Nanobody mutations against a Bordetella carrier domain-containing protein

The target is the carrier domain-containing protein from Bordetella genomosp. 5: MGAPYRGSSAEAVFFVMSDIPTSDAVRHRIAALLEAEFGISAAALLADTAFTEIDSKFDSLALLEVQFLLEAEYKIEFPTMQPGDVLPVNVSELAAIVLERMQAHG

The starting binder is this nanobody, numbered sequentially along its chain: QVQLVESGGGLVQAGGSLRLSCAASGITSSIRVMGWYRQAPGKERELVAGISLSGDRTYYADSVKGRFTISRDNAKNTVYLQMNSLKPEDTAVYYCAARLPGETLKPYWGQGTQVTVSS

A model of the two together, with the target as the first chain:
């Protein structure tokens, strides 16, 4: 396990070209975080089983905690929820949000 | 035994302000996340604001963003909701909820405090 690298300017330029992880890498990291923090199966998460099917007590507050964990991990901000917006229901939907926010340069 | 107790609700005219408090007791570890929910008559309970353990991450529903501010005092295990520029649409019972370390995903809930905004 390695710490995040803070390299020189030359390595920073090279690293920028490869900073965006794959969807599968993000999915695996999300599954590991949720298993560690909530004790739910990484295998079920990676199978894209809906969070509420894995545990019916998974609610909007649990999802908010997940949002906070991912924002800290990936240095992003999730979009503000609008009335009528559908909450992410599984790991692939969360990974899509994370990747979209990482790609938005903002 | 963990308890959450809300306070600070009441009647206020539109444009006014209220400050809600949620005090947690019976806690031997840090609260992972706390949130404020509201439920108006005939409507579903909705999450309006939340705050992380460190206080460095916050969430606001779009309907309250810019008007409501959540903060926490970890030494007192208390979370506050400062509500400014109140509108009649903010009228609801406000509930505090918290997730603690442990195996269960089930949050702890407070009893609720009524906020009524008159025009």
């Amino acid at each position: 396990m390695g710490a995040p690298y803070r390299g020189s300017s030359a390595e920073a330029v090279f690293f920028v070209m490869s900073d965006i992880p794959t969807s599968d890498a993000v999915r695996h990291r999300i599954a590991a975080l949720l298993e560690a923090e909530f004790g739910i199966s990484a295998a079920a998460l990676l199978a894209d089983t809906a969070f509420t099917e894995i545990d019916s007590k998974f609610d909007s507050l649990a999802l908010l905690e997940v949002q906070f964990l991912l924002e800290a991990e990936y240095k992003i901000e999730f979009p503000t929820m609008q009335p009528g917006d559908v909450l992410p229901v599984n790991v692939s939907e969360l990974a899509a949000i994370v990747l979209e926010r990482m790609q938005a340069h903002g | 035994q963990v308890q959450l107790v809300e306070s600070g609700g009441g009647l206020v005219q539109a444009g006014g302000s209220l400050r809600l408090s949620c005090a947690a007791s019976g806690i031997t570890s840090s609260i992972r996340v706390m949130g404020w929910y509201r439920q108006a008559p005939g409507k579903e309970r909705e999450l309006v604001a939340g705050i992380s353990l460190s206080g460095d991450r916050t969430y606001y529903a779009d309907s309250v963003k810019g008007r409501f501010t959540i903060s926490r005092d970890n030494a007192k295990n208390t979370v506050y909701l400062q509500m400014n520029s109140l509108k009649p649409e903010d009228t609801a019972v406000y509930y505090c909820a918290a997730r603690l370390p442990g195996e269960t995903l089930k949050p702890y809930w407070g009893q609720g405090t009524q906020v009524t905004v008159s025009s």

All structures and binding outcomes here are computed predictions, and none has been checked by experiment.

1. With the starting design as the running best, R32H lowers predicted affinity for the target. Binder R32, in CDR1, forms salt bridges with target E37 and E65. Histidine still reaches both, but through hydrogen bonds. It is shorter than arginine and mostly uncharged at neutral pH, so the loss of charge pairing is the likely cost.

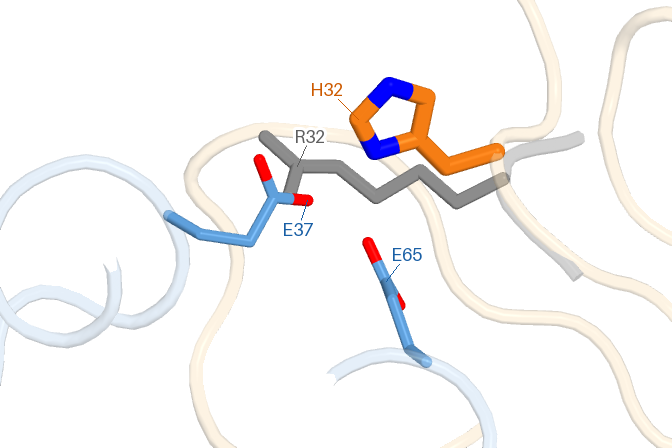
R32H beside target E37 and E65, with the old side chain in gray, the new one in orange and target residues in blue. In every panel, a dashed line is a polar contact in that particular model; a bond that most other predictions lack is treated as absent in the text.

2. With G50P, predicted binding weakens sharply. Binder G50, in CDR2, only grazes target L64 and F68. The proline mutant cannot be placed on the target with confidence, so any explanation is tentative. Proline restricts the backbone and adds a ring where there may be little room.

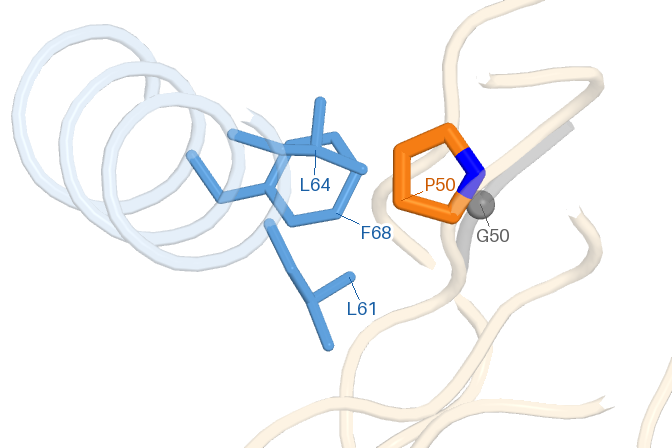
G50P laid onto the earlier design's pose, with target L61, L64 and F68.

3. For the T104Y mutant, predicted affinity relative to the running best falls. Binder T104, in CDR3, makes only glancing contact with target K57. Tyrosine lies against target F38, G39 and I40, while binder P107 loses its contact with target D59. The ring finds new surface, but perhaps at the price of disturbing how the loop sits.

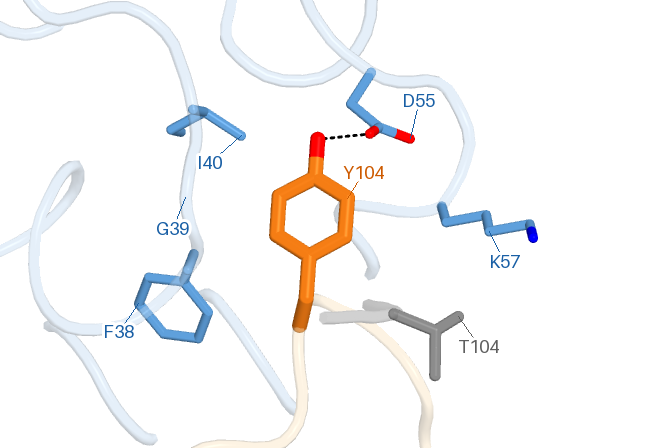
T104Y with target F38, G39, I40, D55 and K57.

4. As a variant of the running best, Y59K is predicted to be a stronger binder. Binder Y59, in CDR2, rests on target L64 and F68. Lysine keeps these contacts, extends to target F78 and T80, forms a salt bridge with E71 and hydrogen bonds to the F78 backbone. Target T80 trades its hydrogen bond with binder K65 for one with the backbone of binder Y60. A flexible chain tipped with a hydrogen-bond donor seems to reach this target loop better than a rigid ring. Y59K is carried forward.

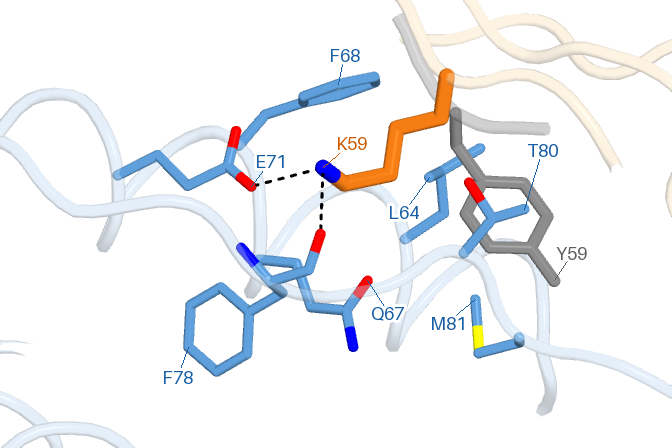
Y59K with target L64, Q67, F68, E71, F78, T80 and M81.

5. With V33I in place, predicted binding is about the same as for the running best. Binder V33, in CDR1, sits against target L61, L64, E65 and F68, and isoleucine touches the same residues. Valine apparently covers this largely hydrophobic helix face well enough that an extra carbon adds little. V33 stays.

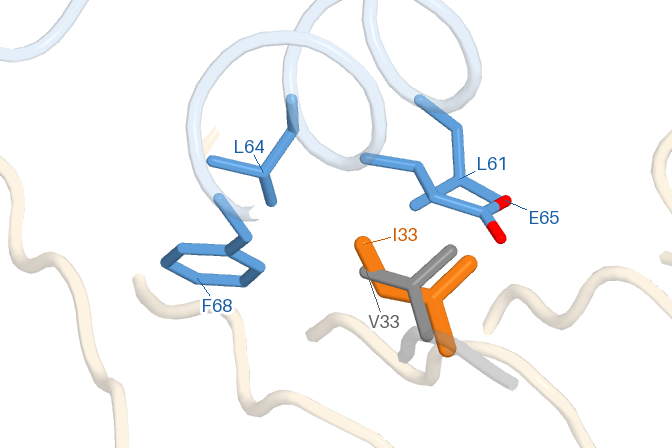
V33I with target L61, L64, E65 and F68.

6. Predicted affinity following L105F turns out higher. Binder L105, in CDR3, contacts target F38, D55, K57 and F58. Phenylalanine keeps them, adds target I40, F51 and A62, and makes a backbone hydrogen bond to D55. Neighbouring binder T104 now also meets target I40 and D55. The larger ring probably fills this aromatic-lined pocket more completely. L105F joins Y59K in the running best.

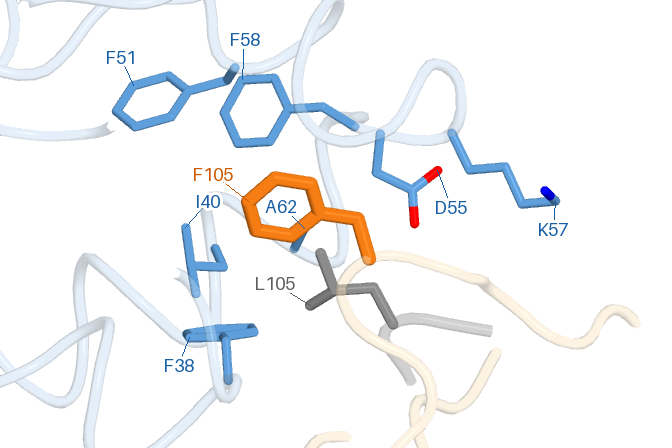
L105F with target F38, I40, F51, D55, K57, F58 and A62.

7. With the running best as the baseline, S52R lowers predicted affinity. Binder S52, in CDR2, lies against target F68, and arginine does the same without finding a charged partner. Elsewhere, binder R32 gains packing against target E37, but binder V33 loses target L61. The bulkier residue may unsettle the nearby hydrophobic contacts, though the evidence is indirect.

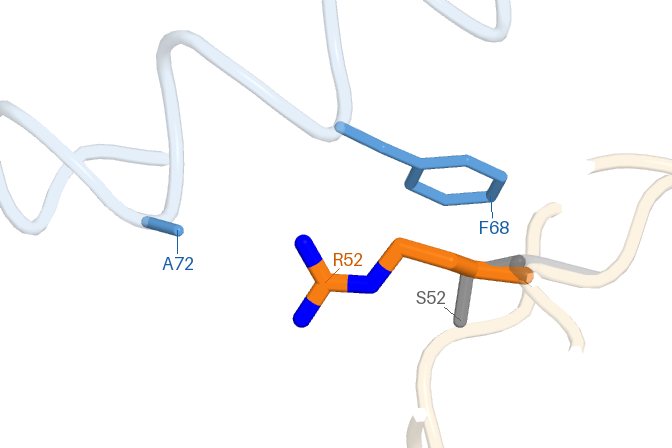
S52R with target F68 and A72.

8. With K59E, predicted binding weakens greatly. Glutamate still touches target L64 and F68, but loses lysine's salt bridge to target E71 and its contacts with F78. The backbone hydrogen bond from binder Y60 to target T80 also goes, although binder K65 regains its bond to T80. A carboxylate is probably repelled by E71, and it cannot donate a hydrogen bond to the target backbone.

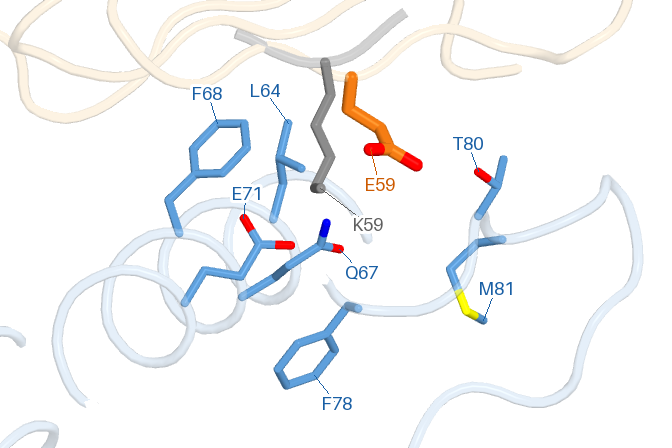
K59E with target L64, Q67, F68, E71, F78, T80 and M81.

9. For the G50L mutant, predicted affinity falls steeply. Where glycine only brushes target L64 and F68, leucine presses on target E65 and F68, and the binder shifts position. Binder V33 loses target L61 and L64, and binder Y37 loses its hydrogen bond to target S60. Leucine appears too large for the space and acts as a wedge.

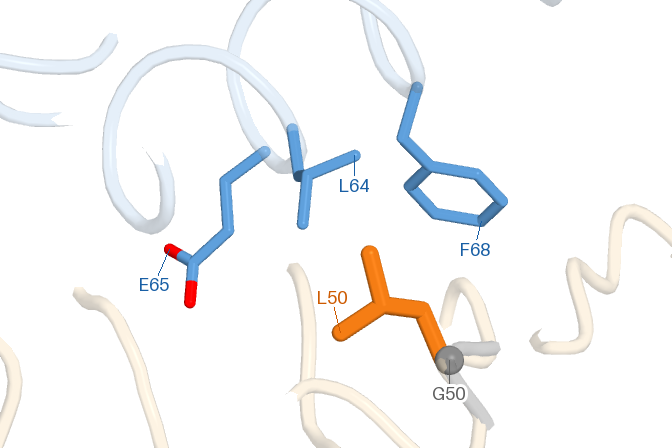
G50L with target L64, E65 and F68, the old binder laid onto the new pose.

10. As a variant of the running best, R99V is predicted to be a much weaker binder. Binder R99, in CDR3, runs along target F38, L61 and A62 and forms a salt bridge with E65. Valine keeps F38 and L61 but loses the rest, and a new contact between binder A97 and target L61 does not compensate. Arginine seems to do double duty, packing with its stem and pairing charges with its tip.

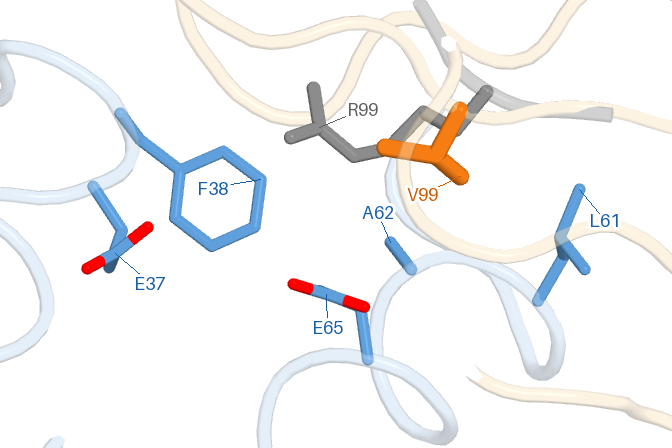
R99V with target E37, F38, L61, A62 and E65.

11. With T104G in place, predicted binding is stronger than for the running best. Threonine's contacts with target I40 and D55 give way to a hydrogen bond between the backbones of binder G104 and target F38. Binder G102 makes a similar bond with target E37, and binder A97 gains contact with target L61. Removing the side chain probably lets CDR3 bend and settle closer to the end of the target helix. T104G is carried forward with Y59K and L105F.

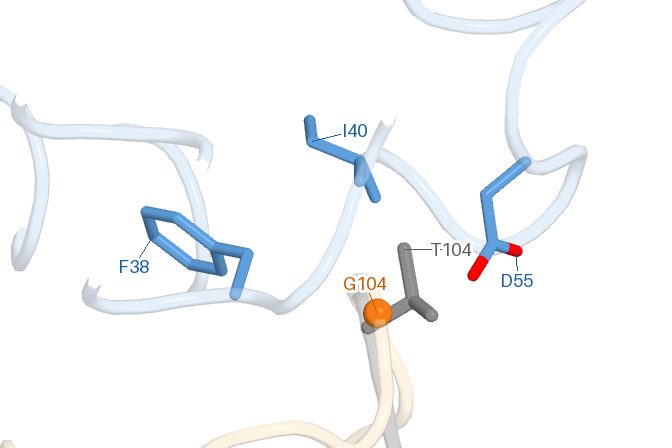
T104G with target F38, I40 and D55.

12. Predicted affinity following P101E turns out essentially unchanged. Binder P101, in CDR3, scarcely meets target E37, and glutamate makes no lasting contact with the target. Some packing changes elsewhere, with binder Y37 and R99 losing target L61, but without a clear net effect. The position appears peripheral, and P101 stays.

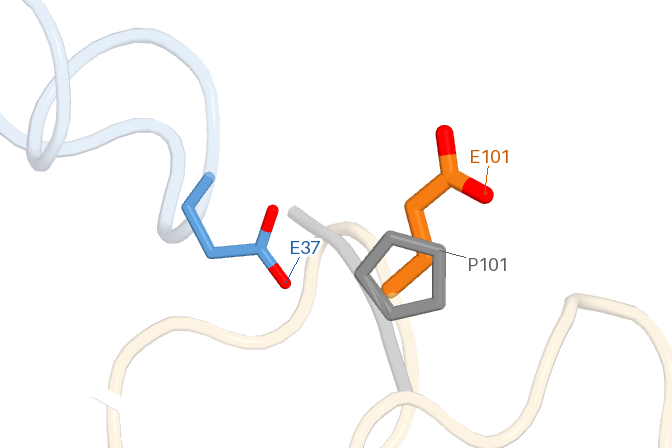
P101E with target E37.

13. With the running best as the baseline, G102A keeps predicted affinity level. The backbone of binder residue 102, in CDR3, hydrogen bonds to that of target E37 with either glycine or alanine, although binder Y37 loses its packing on target L61. Because the bond needs no side chain, a methyl group can evidently be accommodated. G102 stays.

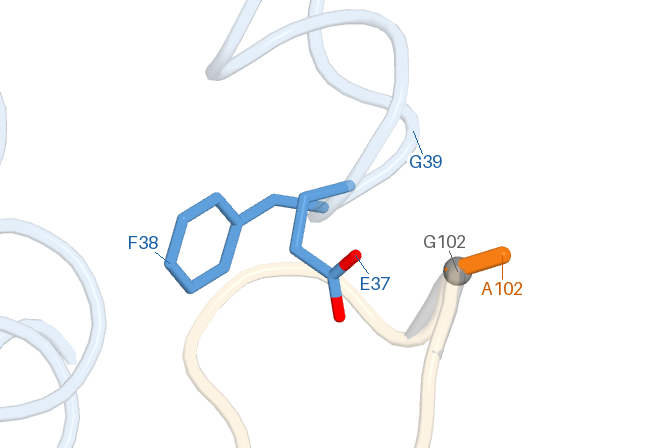
G102A with target E37, F38 and G39.

14. With G104D, predicted binding weakens. Aspartate preserves glycine's backbone hydrogen bond with target F38, but its side chain lies against target D55, bringing negative charges together. Repulsion is the likely penalty. Since threonine and tyrosine also fare poorly here, the position seems best served by having no side chain.

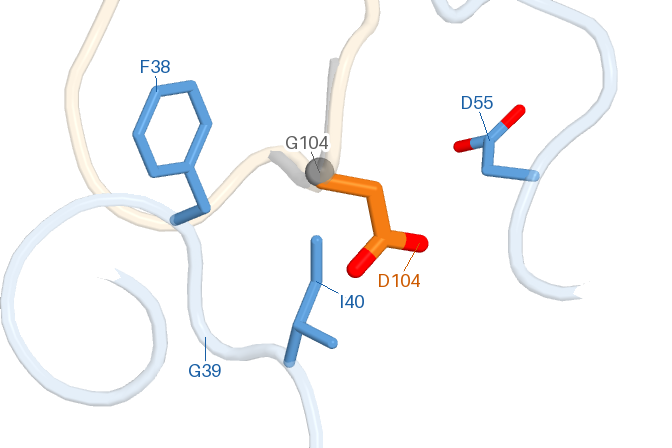
G104D with target F38, G39, I40 and D55.

15. For the P101V mutant, predicted affinity stays level. Valine rests on target E37, which proline hardly touches, while binder K59 loses contact with target T80. Proline, glutamate and valine all perform alike, suggesting that this side chain contributes little. The running best keeps P101.

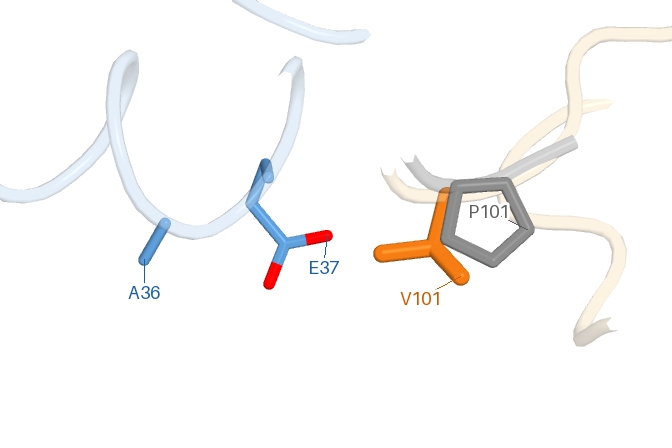
P101V with target A36 and E37.

16. As a variant of the running best, G50A is predicted to be an equally effective binder. Alanine turns glycine's slight contact with target L64 and F68 into real packing, but binder V33 loses target L64 and binder Y37 loses its packing on target L61. There appears to be room for a methyl group, with no net benefit, though not for proline or leucine. G50 stays.

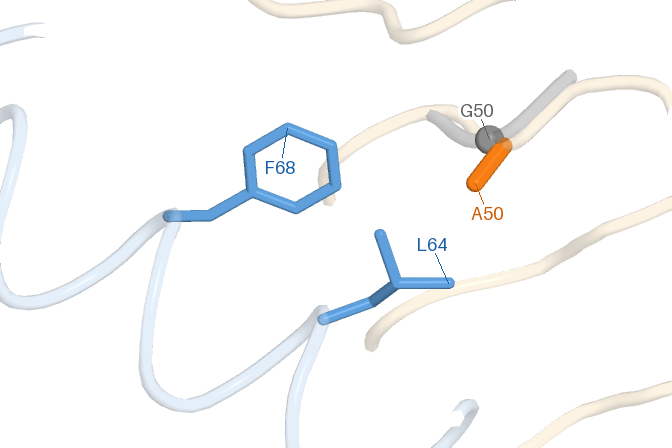
G50A with target L64 and F68.

17. With K59Q in place, predicted binding is about the same as for the running best. Glutamine keeps target L64, F68 and T80. It gives up the E71 salt bridge and the F78 contacts, and instead hydrogen bonds to target Q67 and the M81 backbone. Binder Y60 loses its bond to target T80. A positive charge therefore seems dispensable if a flexible, neutral donor can find other partners. K59 stays.

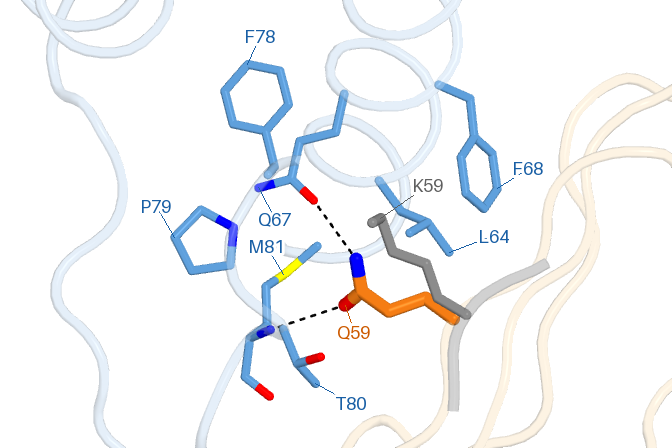
K59Q with target L64, Q67, F68, F78, P79, T80 and M81.

The best design overall is Y59K/T104G/L105F, which has a confidently modelled interface and is predicted to bind much more strongly than the starting nanobody.

Its sequence is: QVQLVESGGGLVQAGGSLRLSCAASGITSSIRVMGWYRQAPGKERELVAGISLSGDRTKYADSVKGRFTISRDNAKNTVYLQMNSLKPEDTAVYYCAARLPGEGFKPYWGQGTQVTVSS

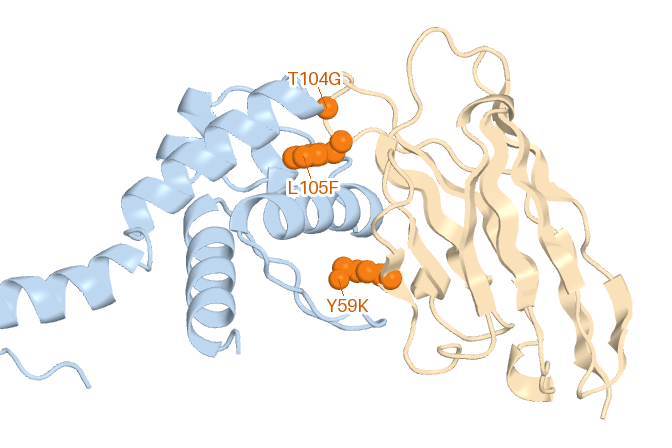
The final complex, with the target in pale blue, the binder in pale orange and the side chains that differ from the start as orange spheres.

The predictions favor a binder that fits closely over the target's hydrophobic L61, L64 and F68. Valine or isoleucine suits binder position 33, glycine or alanine position 50, and serine position 52, while framework Y37 and L47 complete the surface. In CDR3, they favor phenylalanine at 105 for the pocket around target F38, I40, F51 and F58, and glycine at 104 so that the loop can pair backbone to backbone with target E37 and F38. Position 102 accepts alanine, and 101 is tolerant.

Around these patches, the predictions favor arginines at binder positions 32 and 99 to meet target E37 and E65. Binder R57, never mutated here, pairs with target E71, and position 59 does best with a flexible donor, lysine or glutamine, that reaches the target loop from F78 to M81. The changes to avoid are proline or leucine at binder position 50, arginine at 52, tyrosine at 104, shorter replacements for R32 and R99, and acidic residues at 59 or 104, where they would lie near target E71 or D55.